Client: The target is a TusA family sulfurtransferase from Succinivibrionaceae: MNKDIDTVGLRCPEPLMVVRREMRNLSNGDTLTVKADDPSTDRDFELLCIHMGYKMLKKDLKGPVLSFVMQK

The starting binder is an antibody Fv: VH: EVQLVQSGAEVKKPGSSVKVSCKASGGTSSSYAASWVRQAPGQGLEWMGVISRVTGLANYAQKFQGRVTITADESTSTAYMELSSLRSEDTAVYYCARGKGTGTALHYWGQGTLVTVSS VL: NFMLTQPHSVSESPGKTVTISCTRSSGSIENYDVQWYQQRPGSAPTTVIYEDNKRPSGVPDRFSGSIDSSSNSASLTISGLKTEDEADYYCQSLDLSTLVIVFGGGTKLTVL

This is the structural model for those sequences.
Amino acid sequence: MNKDIDTVGLRCPEPLMVVRREMRNLSNGDTLTVKADDPSTDRDFELLCIHMGYKMLKKDLKGPVLSFVMQK
Amino acid sequence: EVQLVQSGAEVKKPGSSVKVSCKASGGTSSSYAASWVRQAPGQGLEWMGVISRVTGLANYAQKFQGRVTITADESTSTAYMELSSLRSEDTAVYYCARGKGTGTALHYWGQGTLVTVSS
Amino acid sequence: NFMLTQPHSVSESPGKTVTISCTRSSGSIENYDVQWYQQRPGSAPTTVIYEDNKRPSGVPDRFSGSIDSSSNSASLTISGLKTEDEADYYCQSLDLSTLVIVFGGGTKLTVL
């Protein structure tokens, strides 16, 4: 199962809090697709995945809106 | 089941550096992360930092920023922690630790490496 | 930044129940996973509770974890206390503002 969330306009640490909250409600193997425009989210989401054991499946860092697919 | 085996105890002088190794063996399931935690004599646990064994991205506790370097060599299944500019208050047991699957829990711990900093 | 505050020590008799608290100084504790570690003298820590209330394989069910949102705290409860439960206990959570792991100060459990 995949869920899309939009964190455009949010700034550190709010995108992390949103992703952490949404991931808590997912099952193992589910994916979260995240849009963001805070430049820190590339490093922050990678670190969150490291700490939480999520997998970063895909990143699109082209343009002002960034996109990430993370798996629980 | 993953086992973490650390390098032996070290005695160091103030101002020097120490590099502790942590070799993983015996298992296939662990998180990407390798964390380092220290414990001064009679004190609590203090998190130092983490590295992704896949990407090499590291993050450190602010207290250690600028003095600690955490690295990983996946070809040998070994993580390293190097602490520079040692002071007597850096005397501690240094642990490596890893998670198991998801979450921030550190399920696998090395045996600890005593580093003594004395003049 | 936040702190996790634990009592310095607790004691209780064999067969009784003890509860060790872990209070988060800022941010709602219910939004973060809390882990609990047991450390016996001379040994590395071992996980007794993860994700607030889950037990790793091999940890007896007399160990339980809970969250109290009103006091912004987590608790480790050990029922049917045994002398081998005498150890230091640490709670742990993630600081999302800095992406670092934070440990509580530790609680020495004495079983008298």

Where do they meet?

Consultant: Mainly along two helical stretches of the target. One presents L47, I50, H51 and M52 to the heavy chain and CDR-L3; the other presents L16, M17, R20 and R24 to the light chain. Binder residues carry H: or L: and are numbered sequentially along each chain, while target residues have no prefix. All structures and effects on binding here are computed predictions, not measurements.

Client: How does H:Y32->D + L:S97->A + L:L99->D compare with the start?

Consultant: It probably underperforms by a wide margin, so the start stays. L:L99 originally lies against L16, D44 and L47, while the other two only graze the target. The variant has no reliable pose. Burying aspartate near D44 could be costly, but that mutation is not isolated.

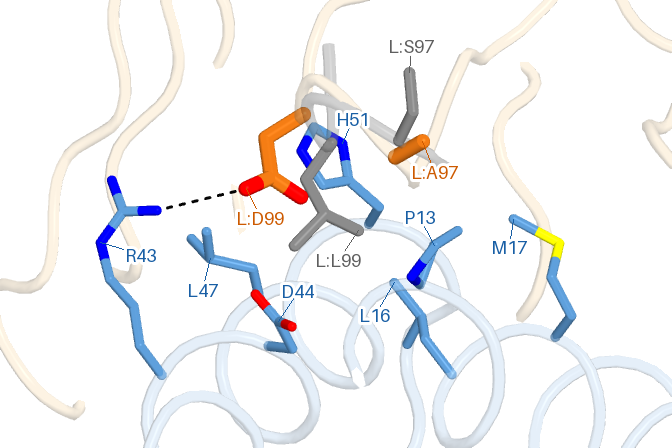
L:L99->D and L:S97->A near P13, L16, D44 and L47, with old side chains gray, new ones orange and target residues blue. Here and below, any dashes link polar atoms that lie close in one sampled model; the text goes by what most predictions agree on, which may be fewer bonds.

Client: What does H:N59->W + L:L94->Q + L:L96->M do to binding?

Consultant: Greatly reduced binding is predicted. In the start, H:N59 meets L47, L:L94 meets H51, and L:L96 rests on L16, M17 and R20. The variant cannot be placed confidently; added bulk or altered polarity may spoil these fits.

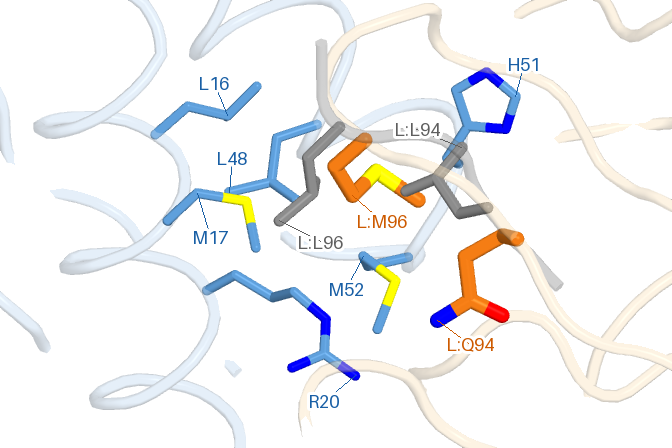
L:L96->M and L:L94->Q beside L16, M17, R20 and H51.

Client: Is binding lower or higher after L:Y32->I?

Consultant: Much higher, by prediction, and this becomes the running best. The CDR-L1 tyrosine brushes M17 and R24; isoleucine only brushes R20. Elsewhere, H:Y32 gains packing on G53, H:T102 reaches Y54, and H:N59 hydrogen-bonds to H51, though some contacts with I50, L47 and R24 go. The smaller side chain may let the whole Fv settle differently.

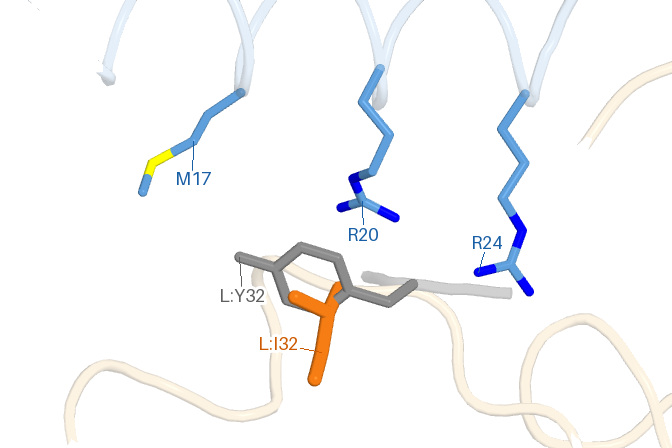
L:Y32->I beside M17, R20 and R24.

Client: How does L:N31->D compare with the running best?

Consultant: It probably matches it and is not kept. Both residues touch M17 and make a backbone hydrogen bond to R20, so the charge adds no evident partnership here.

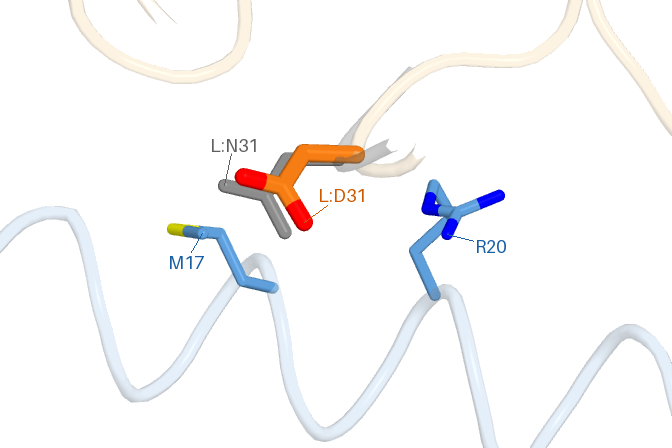
L:N31->D beside M17 and R20.

Client: Summarise the consequence of H:T104->S.

Consultant: Predicted binding is unaltered, and threonine stays. Either residue in this CDR-H3 spot only skims H51 and M52, and gains and losses elsewhere seem to balance.

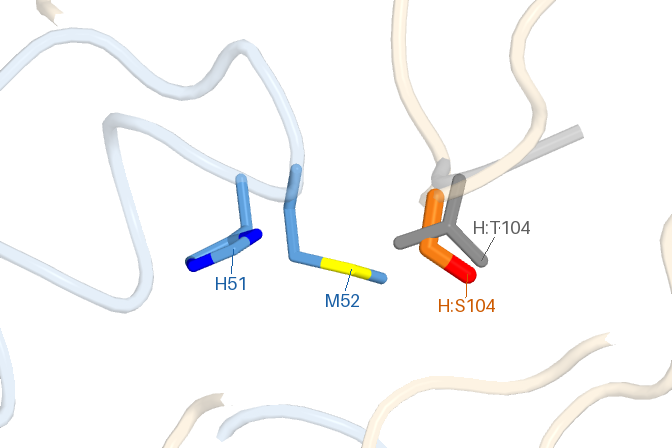
H:T104->S near H51 and M52.

Client: Does H:Y32->R lower or raise binding?

Consultant: Neither; the prediction is essentially the same, so tyrosine remains. Its ring lies on G53 and K55, whereas arginine scarcely reaches G53. That CDR-H1 packing appears dispensable in this pose.

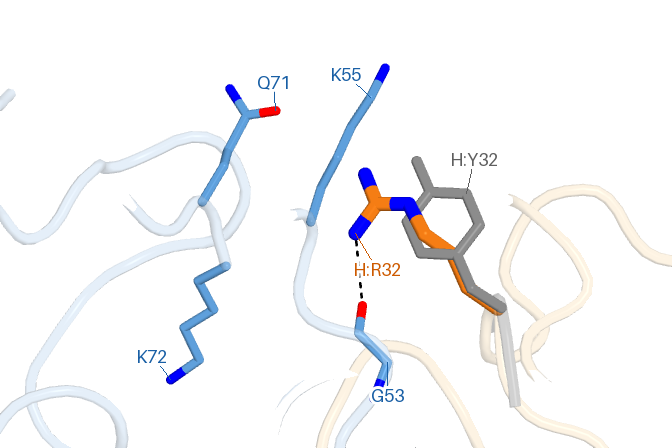
H:Y32->R near G53, K55, Q71 and K72.

Client: Evaluate L:N53->D against the running best.

Consultant: It probably ties and is left out. Both versions of this CDR-L2 residue sit at the fringe of R24, and the acid forms no salt bridge.

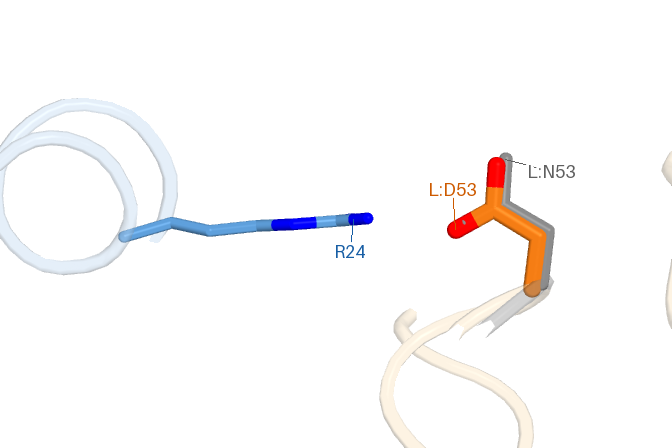
L:N53->D near R24.

Client: What follows from L:S97->T?

Consultant: Binding is expected to be unchanged. The CDR-L3 serine rests on P13 in a target loop; threonine only grazes C12 and P13, and is not adopted.

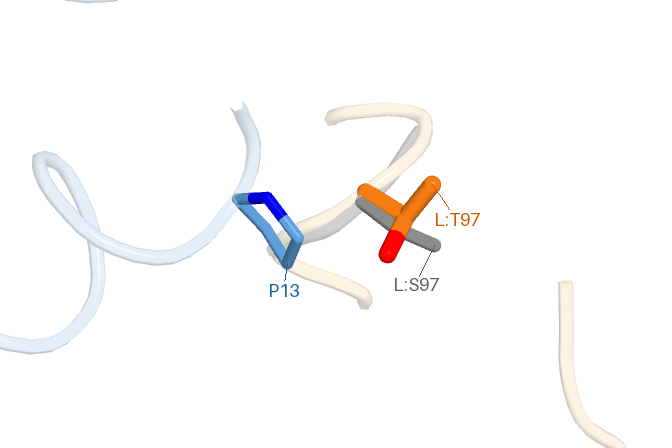
L:S97->T beside P13.

Client: And is binding lower or higher with L:S97->R?

Consultant: Neither, as modelled, so serine stays. Arginine also rests on P13. This position seems to tolerate quite different sizes and charges.

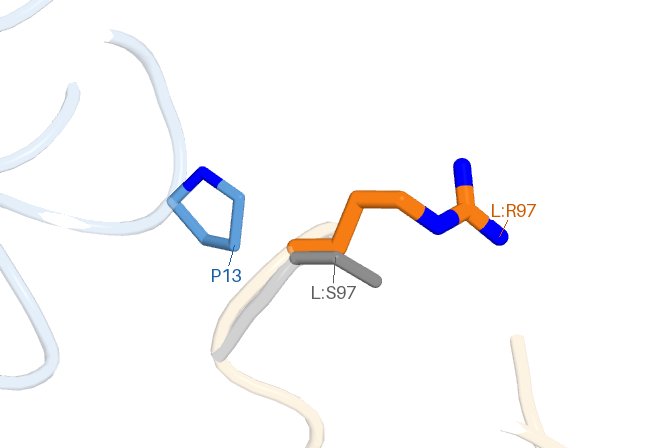
L:S97->R beside P13.

Client: How does L:D33->S + L:N53->E + L:L94->T fare?

Consultant: It probably falls far below the running best. Beforehand, L:D33 forms salt bridges with R20 and R24, L:N53 skims R24, and L:L94 leans on H51. Losing the acid between two arginines is a plausible cause, but with three mutations and no dependable pose, blame is uncertain.

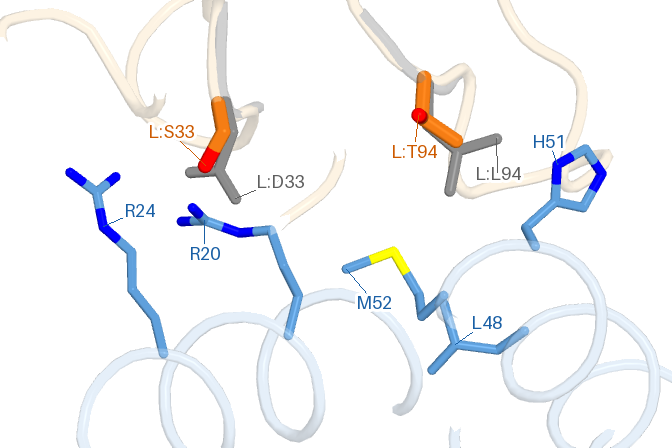
L:D33->S and L:L94->T laid onto the earlier pose, near R20, R24 and H51.

Client: What is the binding consequence of H:A33->G?

Consultant: Enhanced binding is predicted, making this the running best. Alanine lightly touches I50, H51 and G53; glycine lightly touches only I50. H:L57 regains L47, and H:N59 and the H:A58 backbone hydrogen-bond to R43, while H:Y32's packing and H:N59's bond to H51 are lost. Removing the methyl may give the heavy chain room to shift along the helix.

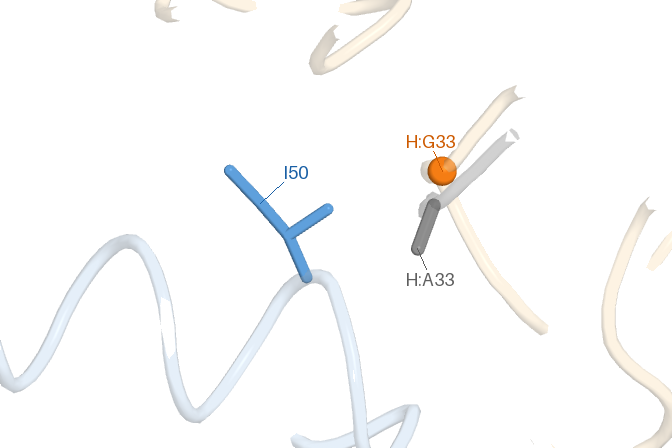
H:A33->G beside I50, with the old binder laid onto the new pose.

Client: Is binding lower or higher after H:V50->N + L:I32->Y + L:D33->Q?

Consultant: Far lower in the prediction, with no trustworthy pose. This round puts a polar amide where valine meets I50, restores the bulky tyrosine, and neutralises the partner of R20 and R24. Any of these could contribute.

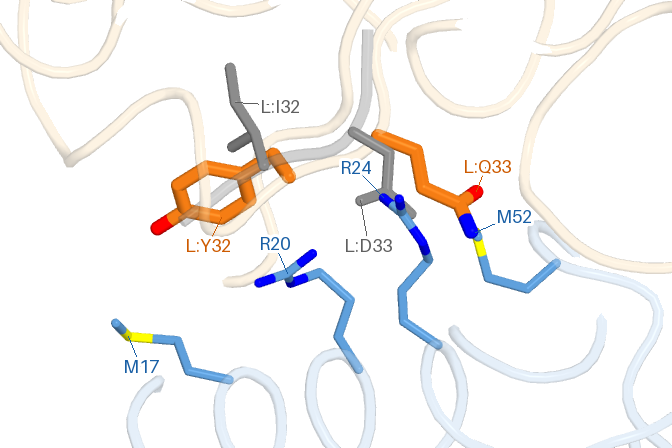
L:D33->Q and L:I32->Y laid onto the earlier pose, near M17, R20 and R24.

Client: Evaluate H:S52->D.

Consultant: It probably matches the running best and is set aside. Aspartate in CDR-H2 keeps serine's contact with I50 and adds E46, to which H:T55 now hydrogen-bonds. Repulsion between the two acids may offset those gains.

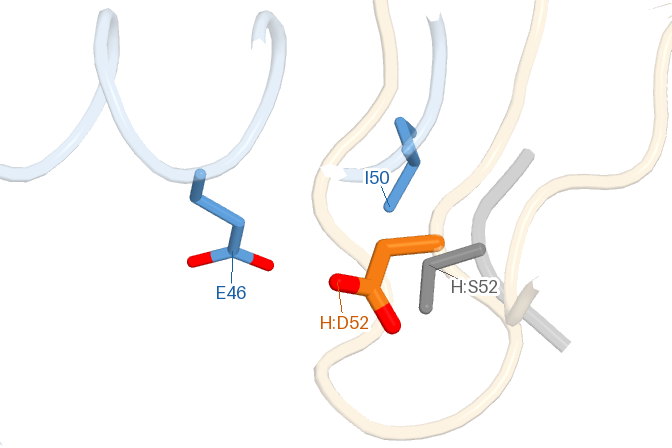
H:S52->D beside E46 and I50.

Client: What does H:G33->V do?

Consultant: Computed binding is sharply reduced. Valine presses on I50, which glycine only skims, but the hydrogen bonds from H:A58 and H:N59 to R43 disappear, as does H:A105's contact with H51. With glycine ahead of both alanine and valine, space seems to matter more here than local packing.

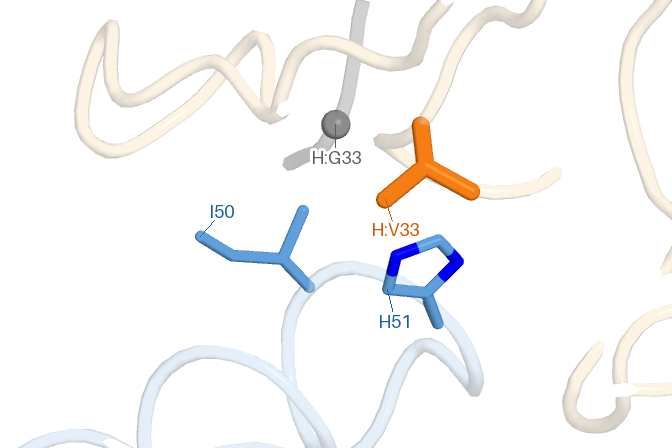
H:G33->V beside I50 and H51.

Client: Lower or higher with H:L57->E?

Consultant: Lower, by prediction. Leucine spans R43, E46 and L47, and glutamate trades all that for a salt bridge with R43. An exposed ion pair competes with water and may not repay the lost packing.

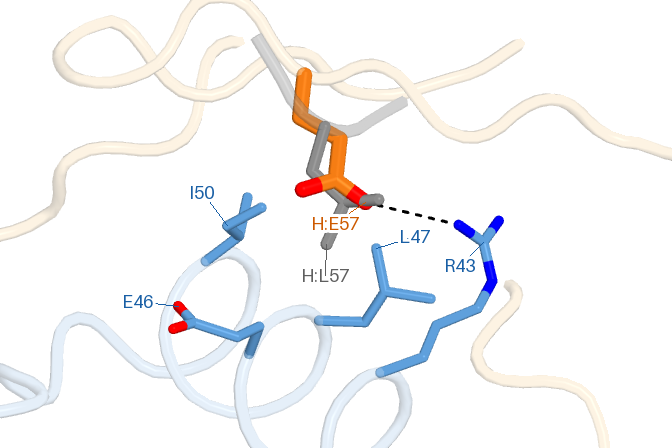
L:31 aside, H:L57->E is shown beside R43, E46, L47 and I50.

Client: How does H:S31->N + H:S52->D + L:N31->D compare?

Consultant: It probably outperforms the running best and replaces it. Where serine grazes I50 and G53, H:N31 lies along G53, Y54 and K55. H:D52 again adds contact with E46, and L:D31 keeps its contacts while gaining a salt bridge to R21. H:Y32 settles onto H51 and M52 and bonds to the M52 backbone, though H:A58 loses R43 and H:A105 loses H51. Each aspartate is neutral alone on an earlier design, so the gain could come from H:N31 or from the combination.

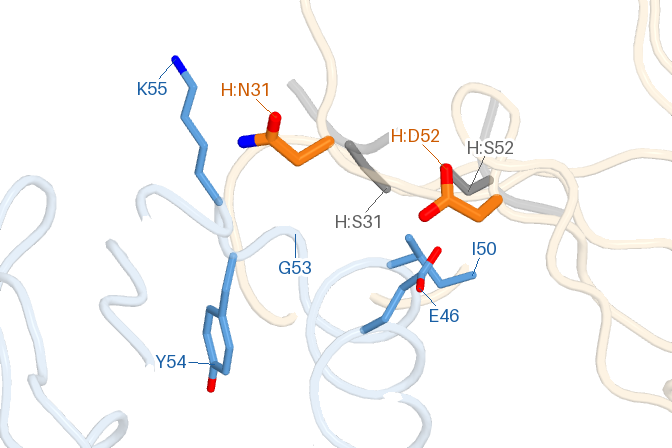
H:S31->N and H:S52->D near E46, I50, G53, Y54 and K55.

Client: Summarise the effect of L:L99->H.

Consultant: Reduced binding is expected. Histidine keeps leucine's contacts with L16, D44, L47 and H51 and adds a hydrogen bond to D44, so the local contacts do not explain the drop. Farther off, H:N31 loses K55, and H:Y32 loses H51 and its bond to M52, suggesting a disturbed overall fit.

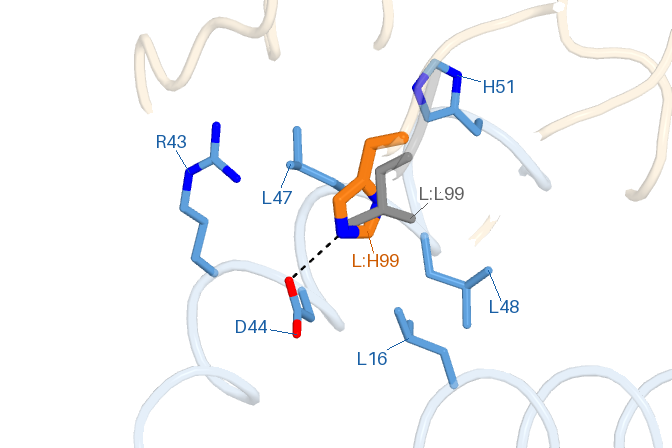
L:L99->H among L16, D44, L47 and H51.

Client: Is binding lower or higher after H:Y32->R + H:N59->S + H:G103->P?

Consultant: Much lower, as modelled. Arginine makes no stable contact where tyrosine covers H51, M52 and G53. Serine keeps L47 but loses the bond to R43. Proline, which restricts the backbone and lacks an amide hydrogen, loses glycine's backbone bond with M52. H:Y32->R is tolerated earlier, when the tyrosine does less, but its share here cannot be separated.

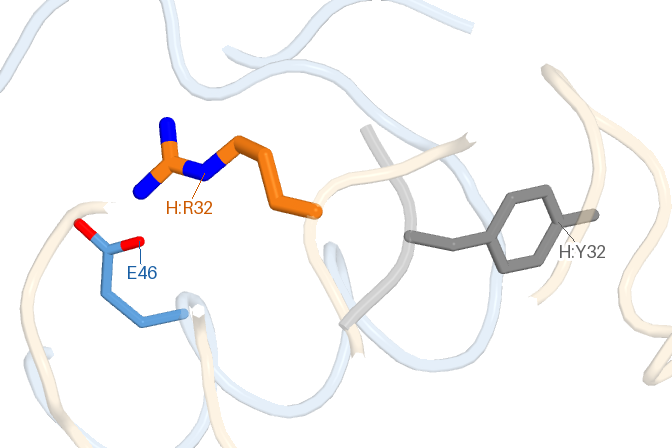
H:Y32->R with E46, the old binder laid onto the new pose.

Client: Which design is best overall?

Consultant: The one carrying H:S31->N + H:A33->G + H:S52->D + L:N31->D + L:Y32->I. Its interface is confidently modelled, and it is predicted to bind far better than the start: VH: EVQLVQSGAEVKKPGSSVKVSCKASGGTSSNYGASWVRQAPGQGLEWMGVIDRVTGLANYAQKFQGRVTITADESTSTAYMELSSLRSEDTAVYYCARGKGTGTALHYWGQGTLVTVSS VL: NFMLTQPHSVSESPGKTVTISCTRSSGSIEDIDVQWYQQRPGSAPTTVIYEDNKRPSGVPDRFSGSIDSSSNSASLTISGLKTEDEADYYCQSLDLSTLVIVFGGGTKLTVL

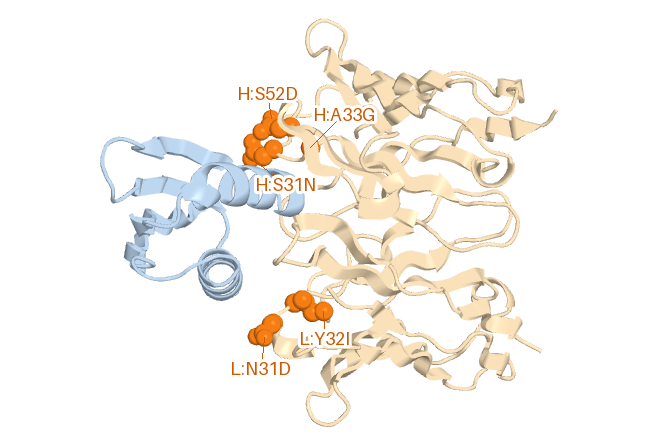
The final complex, with the target pale blue, the binder pale orange and side chains that differ from the start as orange spheres.

Client: What does this target want from a binder?

Consultant: The predictions favor nonpolar cover on its helices. H:W47, H:V50, L:L94 and L:I101 surround H51, while leucines at H:57, L:96 and L:99 cover L47, L16 and M17. They also favor acids facing the arginines: L:D33 at R20 and R24, L:D31 at R21, and L:E51 and L:D52 at R24. Hydrogen bonds complete the fit, from H:T55 to E46, H:N59 to R43, and H:Y32 and H:G103 to the M52 backbone, with H:N31 packed alongside. Many of these roles rest on modelled contacts or combined mutations.

The clearest single gains come from smaller residues: isoleucine rather than tyrosine at L:32, and glycine at H:33, whose backbone ends up bonded to that of I50. L:53, L:97 and H:104 tolerate the single substitutions tried. The predictions disfavor bulk at H:33, polar replacements for H:L57 or L:L99 even when they add a salt bridge or hydrogen bond, and the combinations that remove the charge at L:33.